# A nanobody against a bacterial Schlafen AlbA-2 domain protein

The target is a bacterial Schlafen AlbA-2 domain-containing protein, of which this sequence may be just one domain.

Target sequence: MIISALHTLIATGESLTLELKKSTAEKDRACRTLCAFANGGGGQVVFGVTPAGKIVGQMVTDRTLEELAQEFQGFEPPLFPQLQRVPVTVGMEVGLEVLLIRVERATHAPVSFRGIPCRSTPTS

The binder is a nanobody with three binding loops, CDR1 to CDR3, numbered sequentially along the chain.

Starting design: QVQLVESGGGLVQPGRSLRLSCAASGYSRSILYAAWYRQAPGKQRELVASIILKKFIRYADSVKGRFTISRDNGKNTVYLQMNSLKPEDTAVYYCNVDSSDYWGQGTQVTVSS

A model of the two together, with the target as the first chain:
């Protein structure tokens, strides 16, 4: 994904198919949202963007991805999260990225996350 | 600039195996997420298998137990081992890495007697 497409996506705002999170520190809440998206029509969570739509980016390391993928094991039945990385420039910071996590509508709904069923209502 | 080249498809009899390869070139970073998709005529492209960091693997129910996704350490290459092939596996197979907007031409798999 090129940076202009990222800006276009963010401009659509949070919805039943899009949630914006400042960083992967919010990975638990993000997975609850992804669960809700999977029980609806699908959707994506964008890490490194504030709810107001400001791109702040984050460092995406192997540890970041490992911890995130560990959270994905909490989906029952399992989901197929798709990951996309978008390098971003924020001031003079180097190596910052936005991380997009997409899920399709679940074929075996309802999906739960860590034992809690999730409706298609986004959570912050 | 990123180029994806799928290979390894062919015409095979039911019950046989094929191994698909996906070579990613022009990619300056290590592949962290890889997936195989397939598209049969008149159908939407569907996710078949995905892998994160070589250890978080997911499969579509229709291929679980028959297909294995893997990737090569030190190369930007992703594989799909397809065993016990069925006529319903007939499709063009595409790979995608880091959910990029770039797609290759795919590789045709035809399972027919």
């Amino acid at each position: 994904m090129i940076i202009s497409a990222l800006h276009t996506l963010i401009a659509t705002g949070e919805s039943l198919t899009l949630e914006l999170k400042k960083s992967t520190a919010e990975k638990d809440r993000a997975c609850r949202t992804l669960c809700a998206f999977a029980n609806g029509g699908g959707g994506q969570v964008v890490f490194g963007v504030t709810p107001a739509g400001k791109i702040v980016g984050q460092m995406v390391t192997d540890r970041t991805l490992e911890e995130l993928a560990q959270e994905f094991q909490g989906f029952e039945p399992p989901l197929f999260p798709q990951l996309q990385r978008v390098p971003v420039t924020v001031g003079m910071e180097v190596g910052l990225e936005v991380l997009l996590i997409r899920v399709e509508r679940a074929t075996h709904a309802p999906v739960s996350f860590r034992g809690i069923p999730c409706r298609s209502t986004p959570t912050s | 600039q990123v180029q994806l080249v799928e290979s390894g498809g062919g015409l095979v009899q039911p019950g046989r195996s094929l191994r698909l390869s996906c070579a990613a070139s022009g990619y300056s970073r290590s592949i962290l997420y890889a997936a195989w998709y397939r598209q049969a005529p008149g159908k939407q492209r569907e996710l078949v298998a995905s892998i994160i960091l070589k250890k978080f693997i997911r499969y579509a129910d229709s291929v679980k137990g028959r297909f294995t996704i893997s990737r090569d350490n030190g190369k930007n290459t992703v594989y799909l081992q397809m065993n016990s092939l069925k006529p319903e596996d007939t499709a063009v197979y595409y790979c995608n890495v880091d959910s990029s907007d770039y797609w290759g031409q795919g590789t045709q798999v035809t399972v027919s007697s």

The site spans a target helix, from D62 to Q73, and a loop running through F80 into a strand that carries Q82 to R85. All structures and effects here come from comparing computer predictions, and none is measured. Each round mutates the working design, meaning the best one so far.

## The binding loops across helix and strand

Does F56R+S100Y reduce the binder's affinity for the target? Yes, predicted affinity falls sharply. The binder's F56, in CDR2, lies against A69, Q70 and Q73 of the target helix, while S100 in CDR3 only grazes target Q84. The variant cannot be placed reliably. Trading a flat ring for a flexible, charged arginine may be the trouble, but the bulky tyrosine could contribute too.

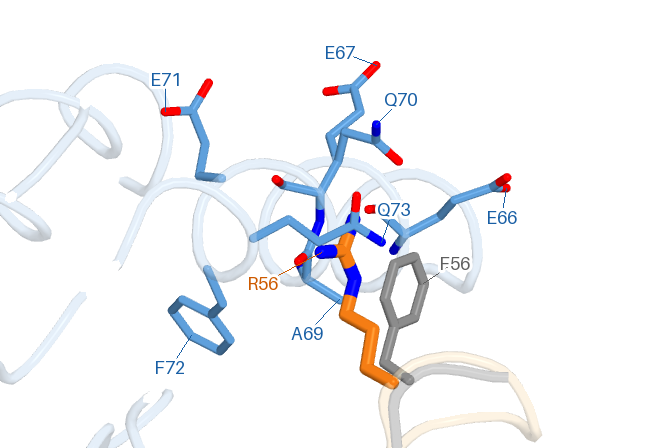
F56R laid onto the earlier pose near target A69, Q70 and Q73, with the old side chain gray, the new one orange and target residues blue. In every panel, a dashed line is a polar contact in that particular model; the discussion ignores those that don't recur across predictions.

How does S30N+L32N compare with the working design? It probably matches it, so the starting design stays. In CDR1, L32 rests against target L65 and R85. Asparagine keeps the L65 contact and hydrogen-bonds to target D62 and R85, while position 30 loses its faint touch on R85. Polar bonds may simply be standing in for nonpolar contact.

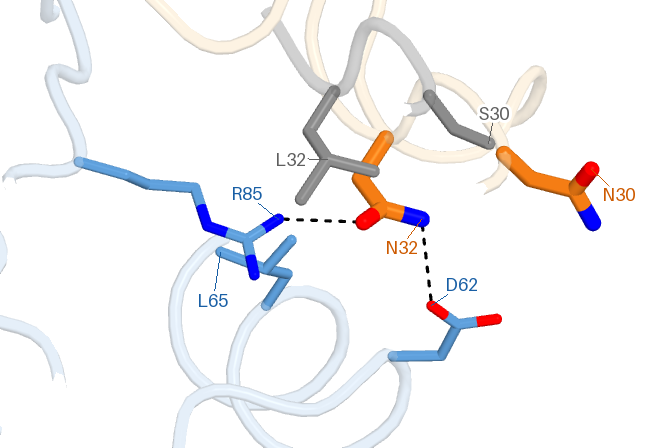
S30N+L32N beside target D62, L65 and R85.

For binding, is Y33K+R58Y an upgrade or a downgrade? A large predicted downgrade, with no dependable binding geometry. The binder's Y33 covers Q82 and L83 on the target strand, and R58 in CDR2 leans on target F80. Lysine lacks tyrosine's broad face, and tyrosine is stiffer than arginine, so either mutation could spoil the fit.

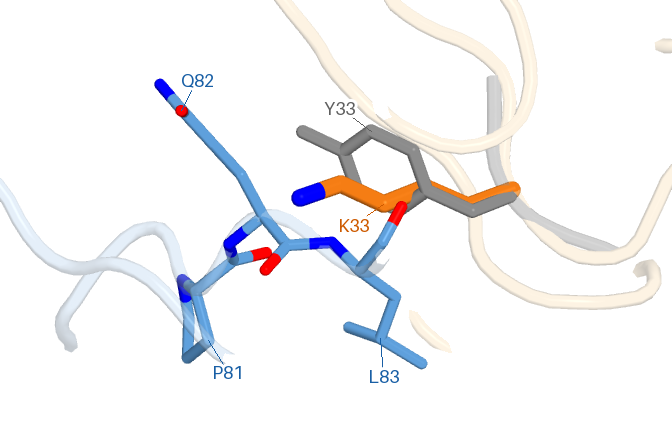
Y33K laid onto the earlier pose near target P81, Q82 and L83.

Does F56V alone make the binder stickier? No, it is predicted to be far less sticky, and its position on the target becomes uncertain. Valine is hydrophobic too, but short and branched. It probably cannot cover the helix from A69 to Q73 as the ring does, which suggests that size and shape matter here.

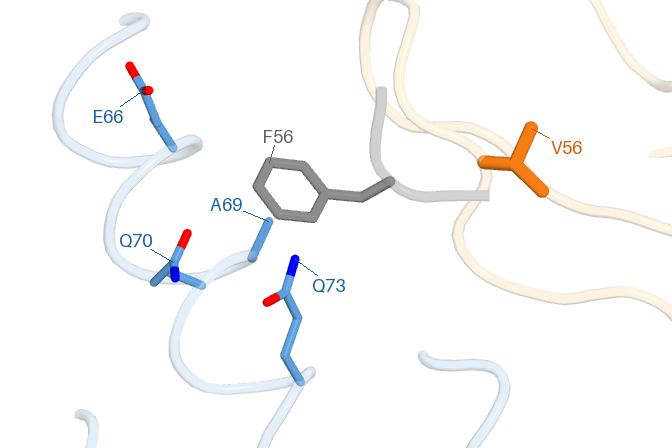
F56V laid onto the earlier pose beside target E66, A69, Q70 and Q73.

Does L32E+F56S weaken binding? Yes, computed affinity drops steeply, and no convincing complex forms. Serine removes the binder's ring from the helix, while glutamate replaces the leucine by target L65 and R85 with a negative charge near target D62. Both are plausible liabilities, and this round cannot separate them.

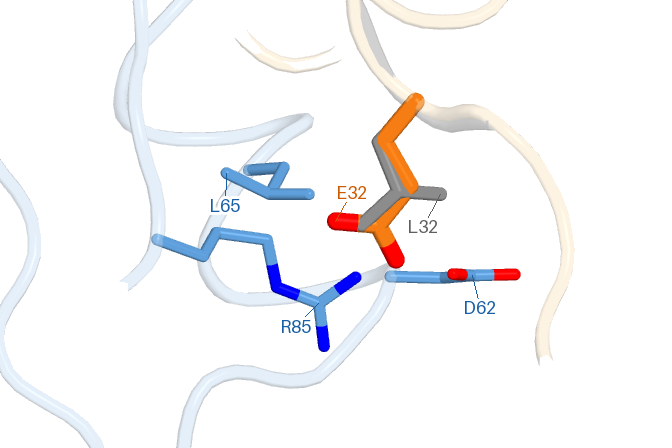
L32E laid onto the earlier pose near target D62, L65 and R85.

## CDR3 and the contacts around F80

How does S100V measure up? It probably outperforms the working design by a wide margin, and it is carried forward. Yet valine, like serine, only brushes target Q84. Elsewhere, the binder's R29 gains contact with target P87, the S30 backbone hydrogen-bonds to target R85, and F56 leaves Q73. Valine favors an extended backbone and may steady CDR3 along the target strand, but its own contacts do not explain the gain.

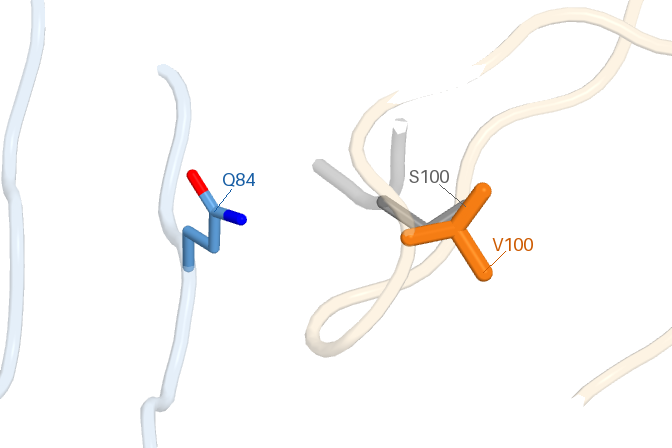
S100V next to target Q84.

Is F56Y+R58Q a step up or down? A step down in predicted binding. Tyrosine leaves F56's current patch of target E66, A69 and Q70 for F72, Q73, L79 and P81, hydrogen-bonding to the L79 backbone. Q58 still meets target F80. The binder's D61 gains a hydrogen bond to target H108, among other new contacts, but D98 loses its backbone pairing with target R85. The relocated ring may cost more than its new bond returns, though neither mutation is isolated.

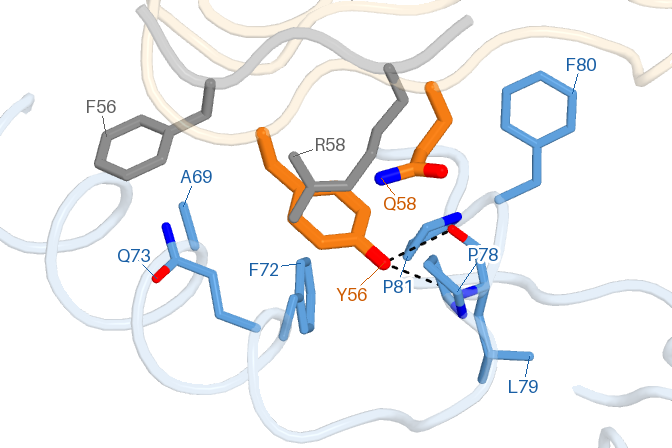
F56Y+R58Q among target A69, F72, Q73, L79, F80 and P81.

Does R58L make the binder stickier? No, much less sticky in the prediction. Leucine looks a natural partner for target F80, and it does touch that ring, as arginine did. The contacts therefore leave the loss unexplained. Perhaps this position prefers a longer side chain with a polar tip that water can reach.

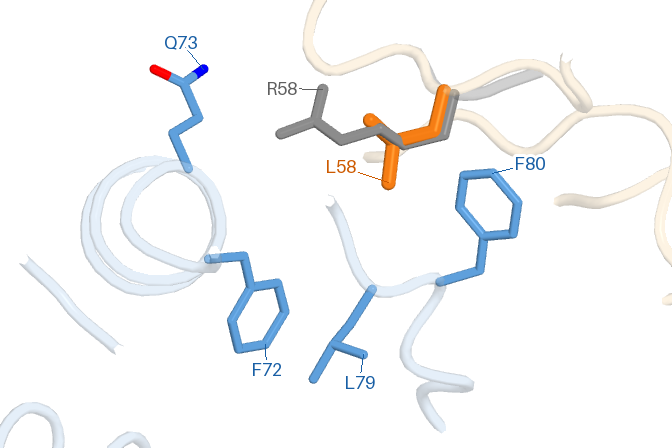
R58L near target F72, Q73, L79 and F80.

## CDR1 and the surroundings of R85

Does L32E on its own reduce affinity? Yes, predicted affinity collapses, leaving no trustworthy placement. One might expect glutamate to pair with target R85, but target D62 is also close and L65 is nonpolar. Since neutral asparagine is tolerated alongside S30N, the charge is a likelier culprit than the missing leucine.

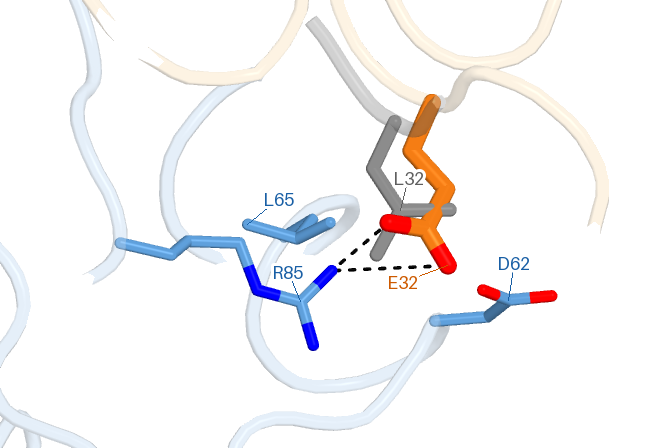
L32E beside target D62, L65 and R85.

How does Y27S+R29Y fare against the working design? It probably falls far short, and the model finds no settled arrangement. The binder's Y27 scarcely reaches target R85. R29 touches target P87 and forms a salt bridge with E97, despite the like charge of R85 nearby. Tyrosine cannot keep that bridge, though removing Y27 might also unsettle the loop.

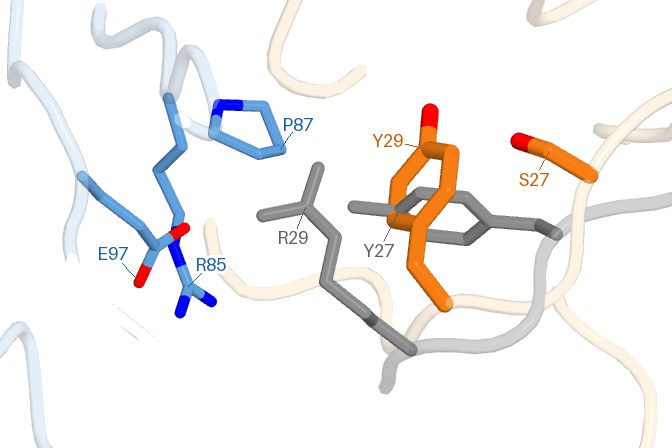
Y27S+R29Y near target R85, P87 and E97.

## CDR2 along the helix, with CDR3 on the strand

Is K55L+F56V an upgrade or a downgrade? A severe computed downgrade, without a credible docked structure. Leucine cannot keep the salt bridge from the binder's K55 to target E66, and valine again takes the ring off the helix. Because F56V alone was so damaging earlier, we learn little about K55.

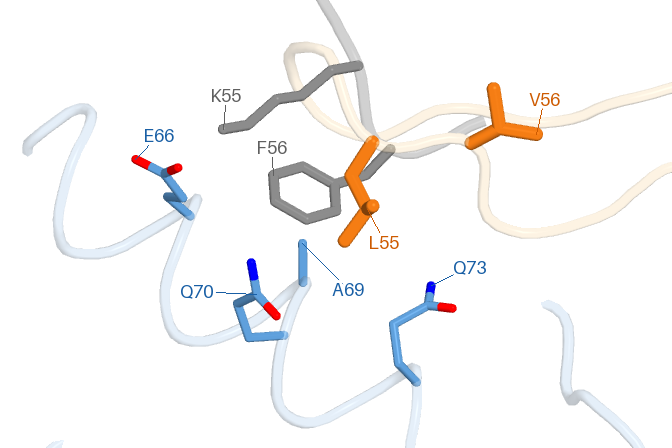
K55L+F56V beside target E66, A69, Q70 and Q73.

Does I52V+D101E give a stickier binder? No, it is expected to be far less sticky, and its placement is unresolved. The binder's I52 nestles against target A69 and F72, while D101 lightly touches Q84. Each mutation changes a side chain by just one carbon. Valine may leave a gap in a snug hydrophobic patch, but the longer acid cannot be cleared of blame.

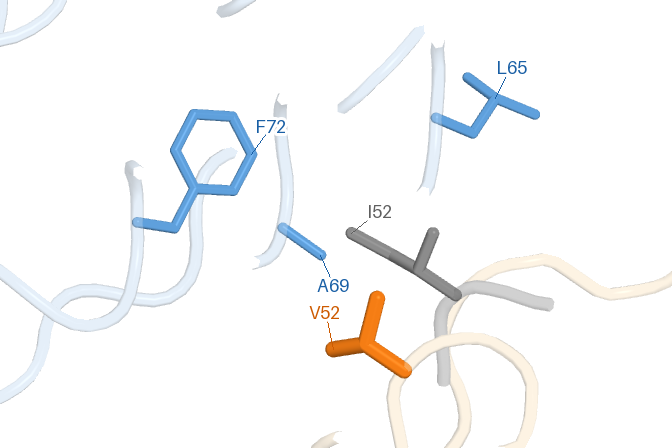
I52V facing target L65, A69 and F72.

Does L53F+V100I lower affinity? Yes, modelled affinity is much lower, and the complex is poorly defined. The binder's L53 fits against target D62, L65 and E66, where a rigid ring may be too bulky. Isoleucine also enlarges position 100, near target Q84, so the cause remains open.

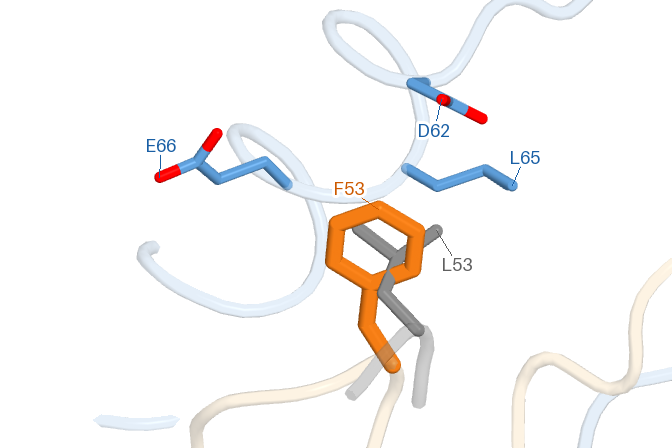
L53F beside target D62, L65 and E66.

How does L53F+V100Y compare? It probably underperforms the working design badly, and the binder shifts on the target. F53 keeps target D62 and E66 but loses L65, and Y100 finds no lasting partner. The binder's R29 leaves P87, L32 leaves R85, and F56 trades E66 for Q73. Crowding by the ring at 53 would fit both L53F rounds, but both also replace V100.

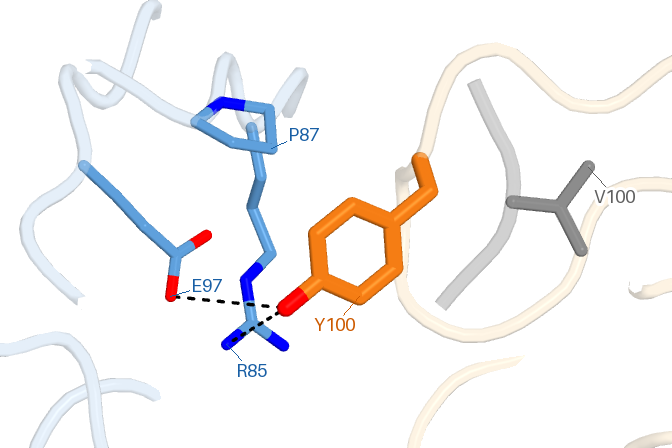
V100Y with target R85, P87 and E97, the old binder laid onto the new pose.

Is R58Q+S99G a step up or down? A step up in predicted binding, and both mutations join the working design. Glutamine holds target F80 and, unlike leucine, keeps a polar tip. S99 only skimmed target M1 and R85, whereas the G99 backbone hydrogen-bonds to Q84. The binder's L47 also gains target Q82, I52 gains L65, and D101 bonds to the I2 backbone. Glycine may let CDR3 settle closer, though the credit belongs to the pair. The result also points toward F56Y as the burden in F56Y+R58Q.

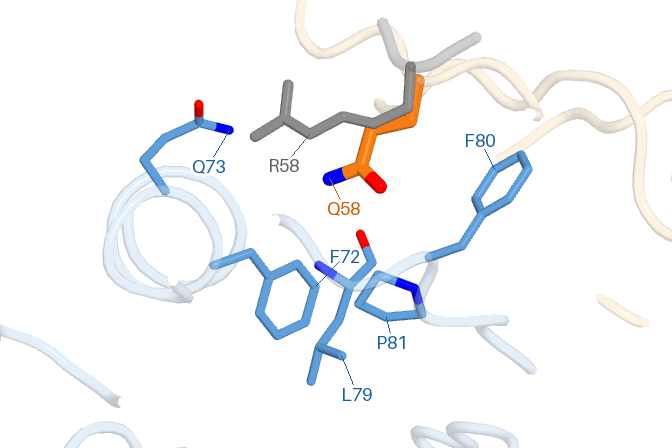
R58Q near target F72, Q73, L79, F80 and P81.

## CDR1 and CDR2 at the helix face

Does Y33H+F56L make the binder stickier? No, the prediction is far less sticky, with no reliable fit. Histidine offers a smaller, more polar ring to target Q82 and L83, and leucine offers no flat face to E66, A69 and Q70. Shrinking both probably sacrifices surface contact, in unknown shares.

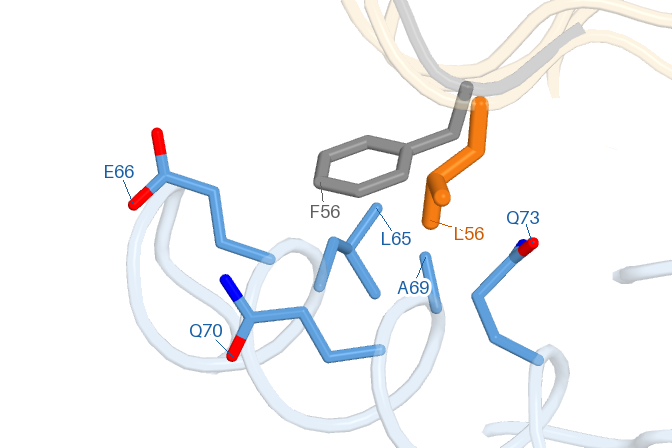
F56L laid onto the earlier pose near target L65, E66, A69, Q70 and Q73.

Does L53I reduce affinity? No, predicted affinity seems steady, and leucine stays. Isoleucine touches the same target D62, L65 and E66, although the binder's F56 loses E66 and Q70. This spot appears to accept either branching pattern in an aliphatic side chain of this size.

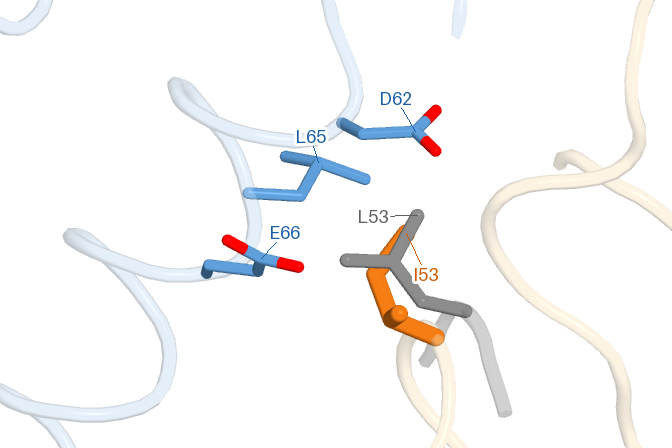
L53I against target D62, L65 and E66.

How does S50Q+F56E stand against the working design? It probably does far worse, and the model cannot seat it with any certainty. The binder's small S50 just reaches target F80, so glutamine may crowd that space. Glutamate removes the ring at 56 and brings a negative charge toward target E66. Either could account for the loss.

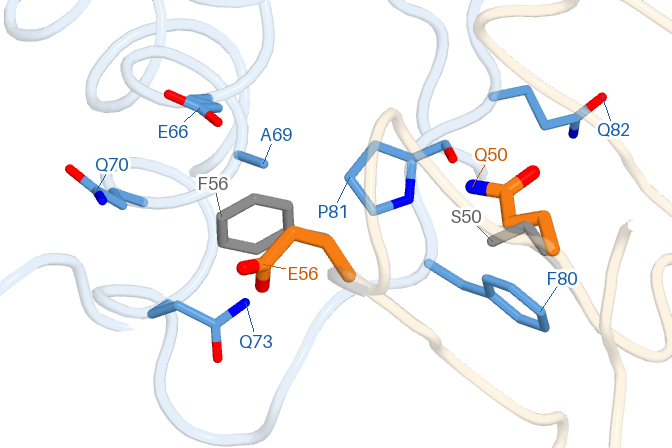
S50Q+F56E laid onto the earlier pose near target E66, A69, Q70, Q73, F80 and Q82.

Is L32G+I57T an upgrade or a downgrade? A predicted upgrade, and both mutations are kept. Glycine retains only a trace of leucine's contact with target L65 and R85, position 57 has no persistent target contact either way, and the binder's D101 loses a hydrogen bond to Q84. The contacts do not explain the improvement. Glycine might relax CDR1, or threonine might suit the CDR2 surface better.

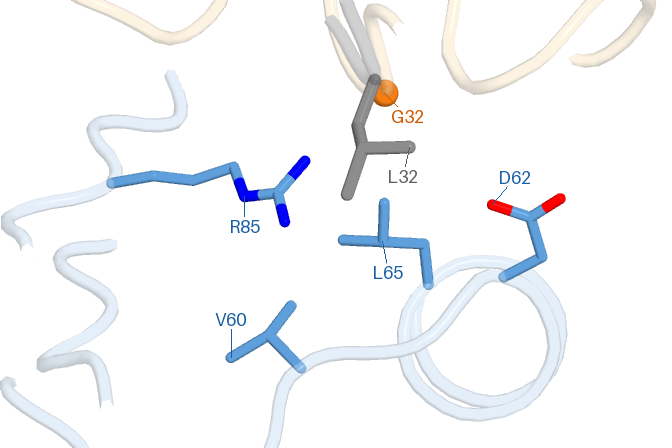
L32G near target V60, D62, L65 and R85.

## The whole interface

The best design carries L32G+I57T+R58Q+S99G+S100V. It is predicted to bind far better than the start, and its interface is modelled with confidence.

Final design: QVQLVESGGGLVQPGRSLRLSCAASGYSRSIGYAAWYRQAPGKQRELVASIILKKFTQYADSVKGRFTISRDNGKNTVYLQMNSLKPEDTAVYYCNVDGVDYWGQGTQVTVSS

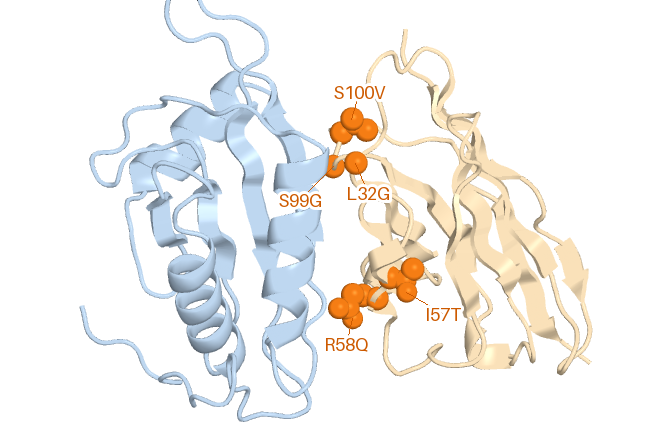
The final complex, with the target pale blue, the binder pale orange and side chains that differ from the start as orange spheres.

So what does this target want? On its helix, the predictions favor a fitted hydrophobic surface: the binder's I52 against L65, A69 and F72, leucine or isoleucine at 53, and phenylalanine at 56 over E66, A69 and Q70. Every variant replacing F56 does worse, although only valine is tried alone.

Along the target's loop and strand, the favored design sets L47 and a polar-tipped Q58 against F80, Y33 over Q82 and L83, and Y37 in a hydrogen bond with Q82. In CDR3, D98 meets target R85 through both backbone pairing and a salt bridge, G99 bonds to Q84, and valine at 100 gives the clearest single gain. At the edges, the binder's R29 pairs with target E97 and D61 with H108. Several of these contacts are never tested individually.

The predictions argue against glutamate at 32, where neutral residues as small as glycine are accepted, and against leucine at 58. More tentatively, since the evidence comes from paired mutations, they disfavor bulky rings at 53 and 100, trimming I52, and giving up Y33 or R29.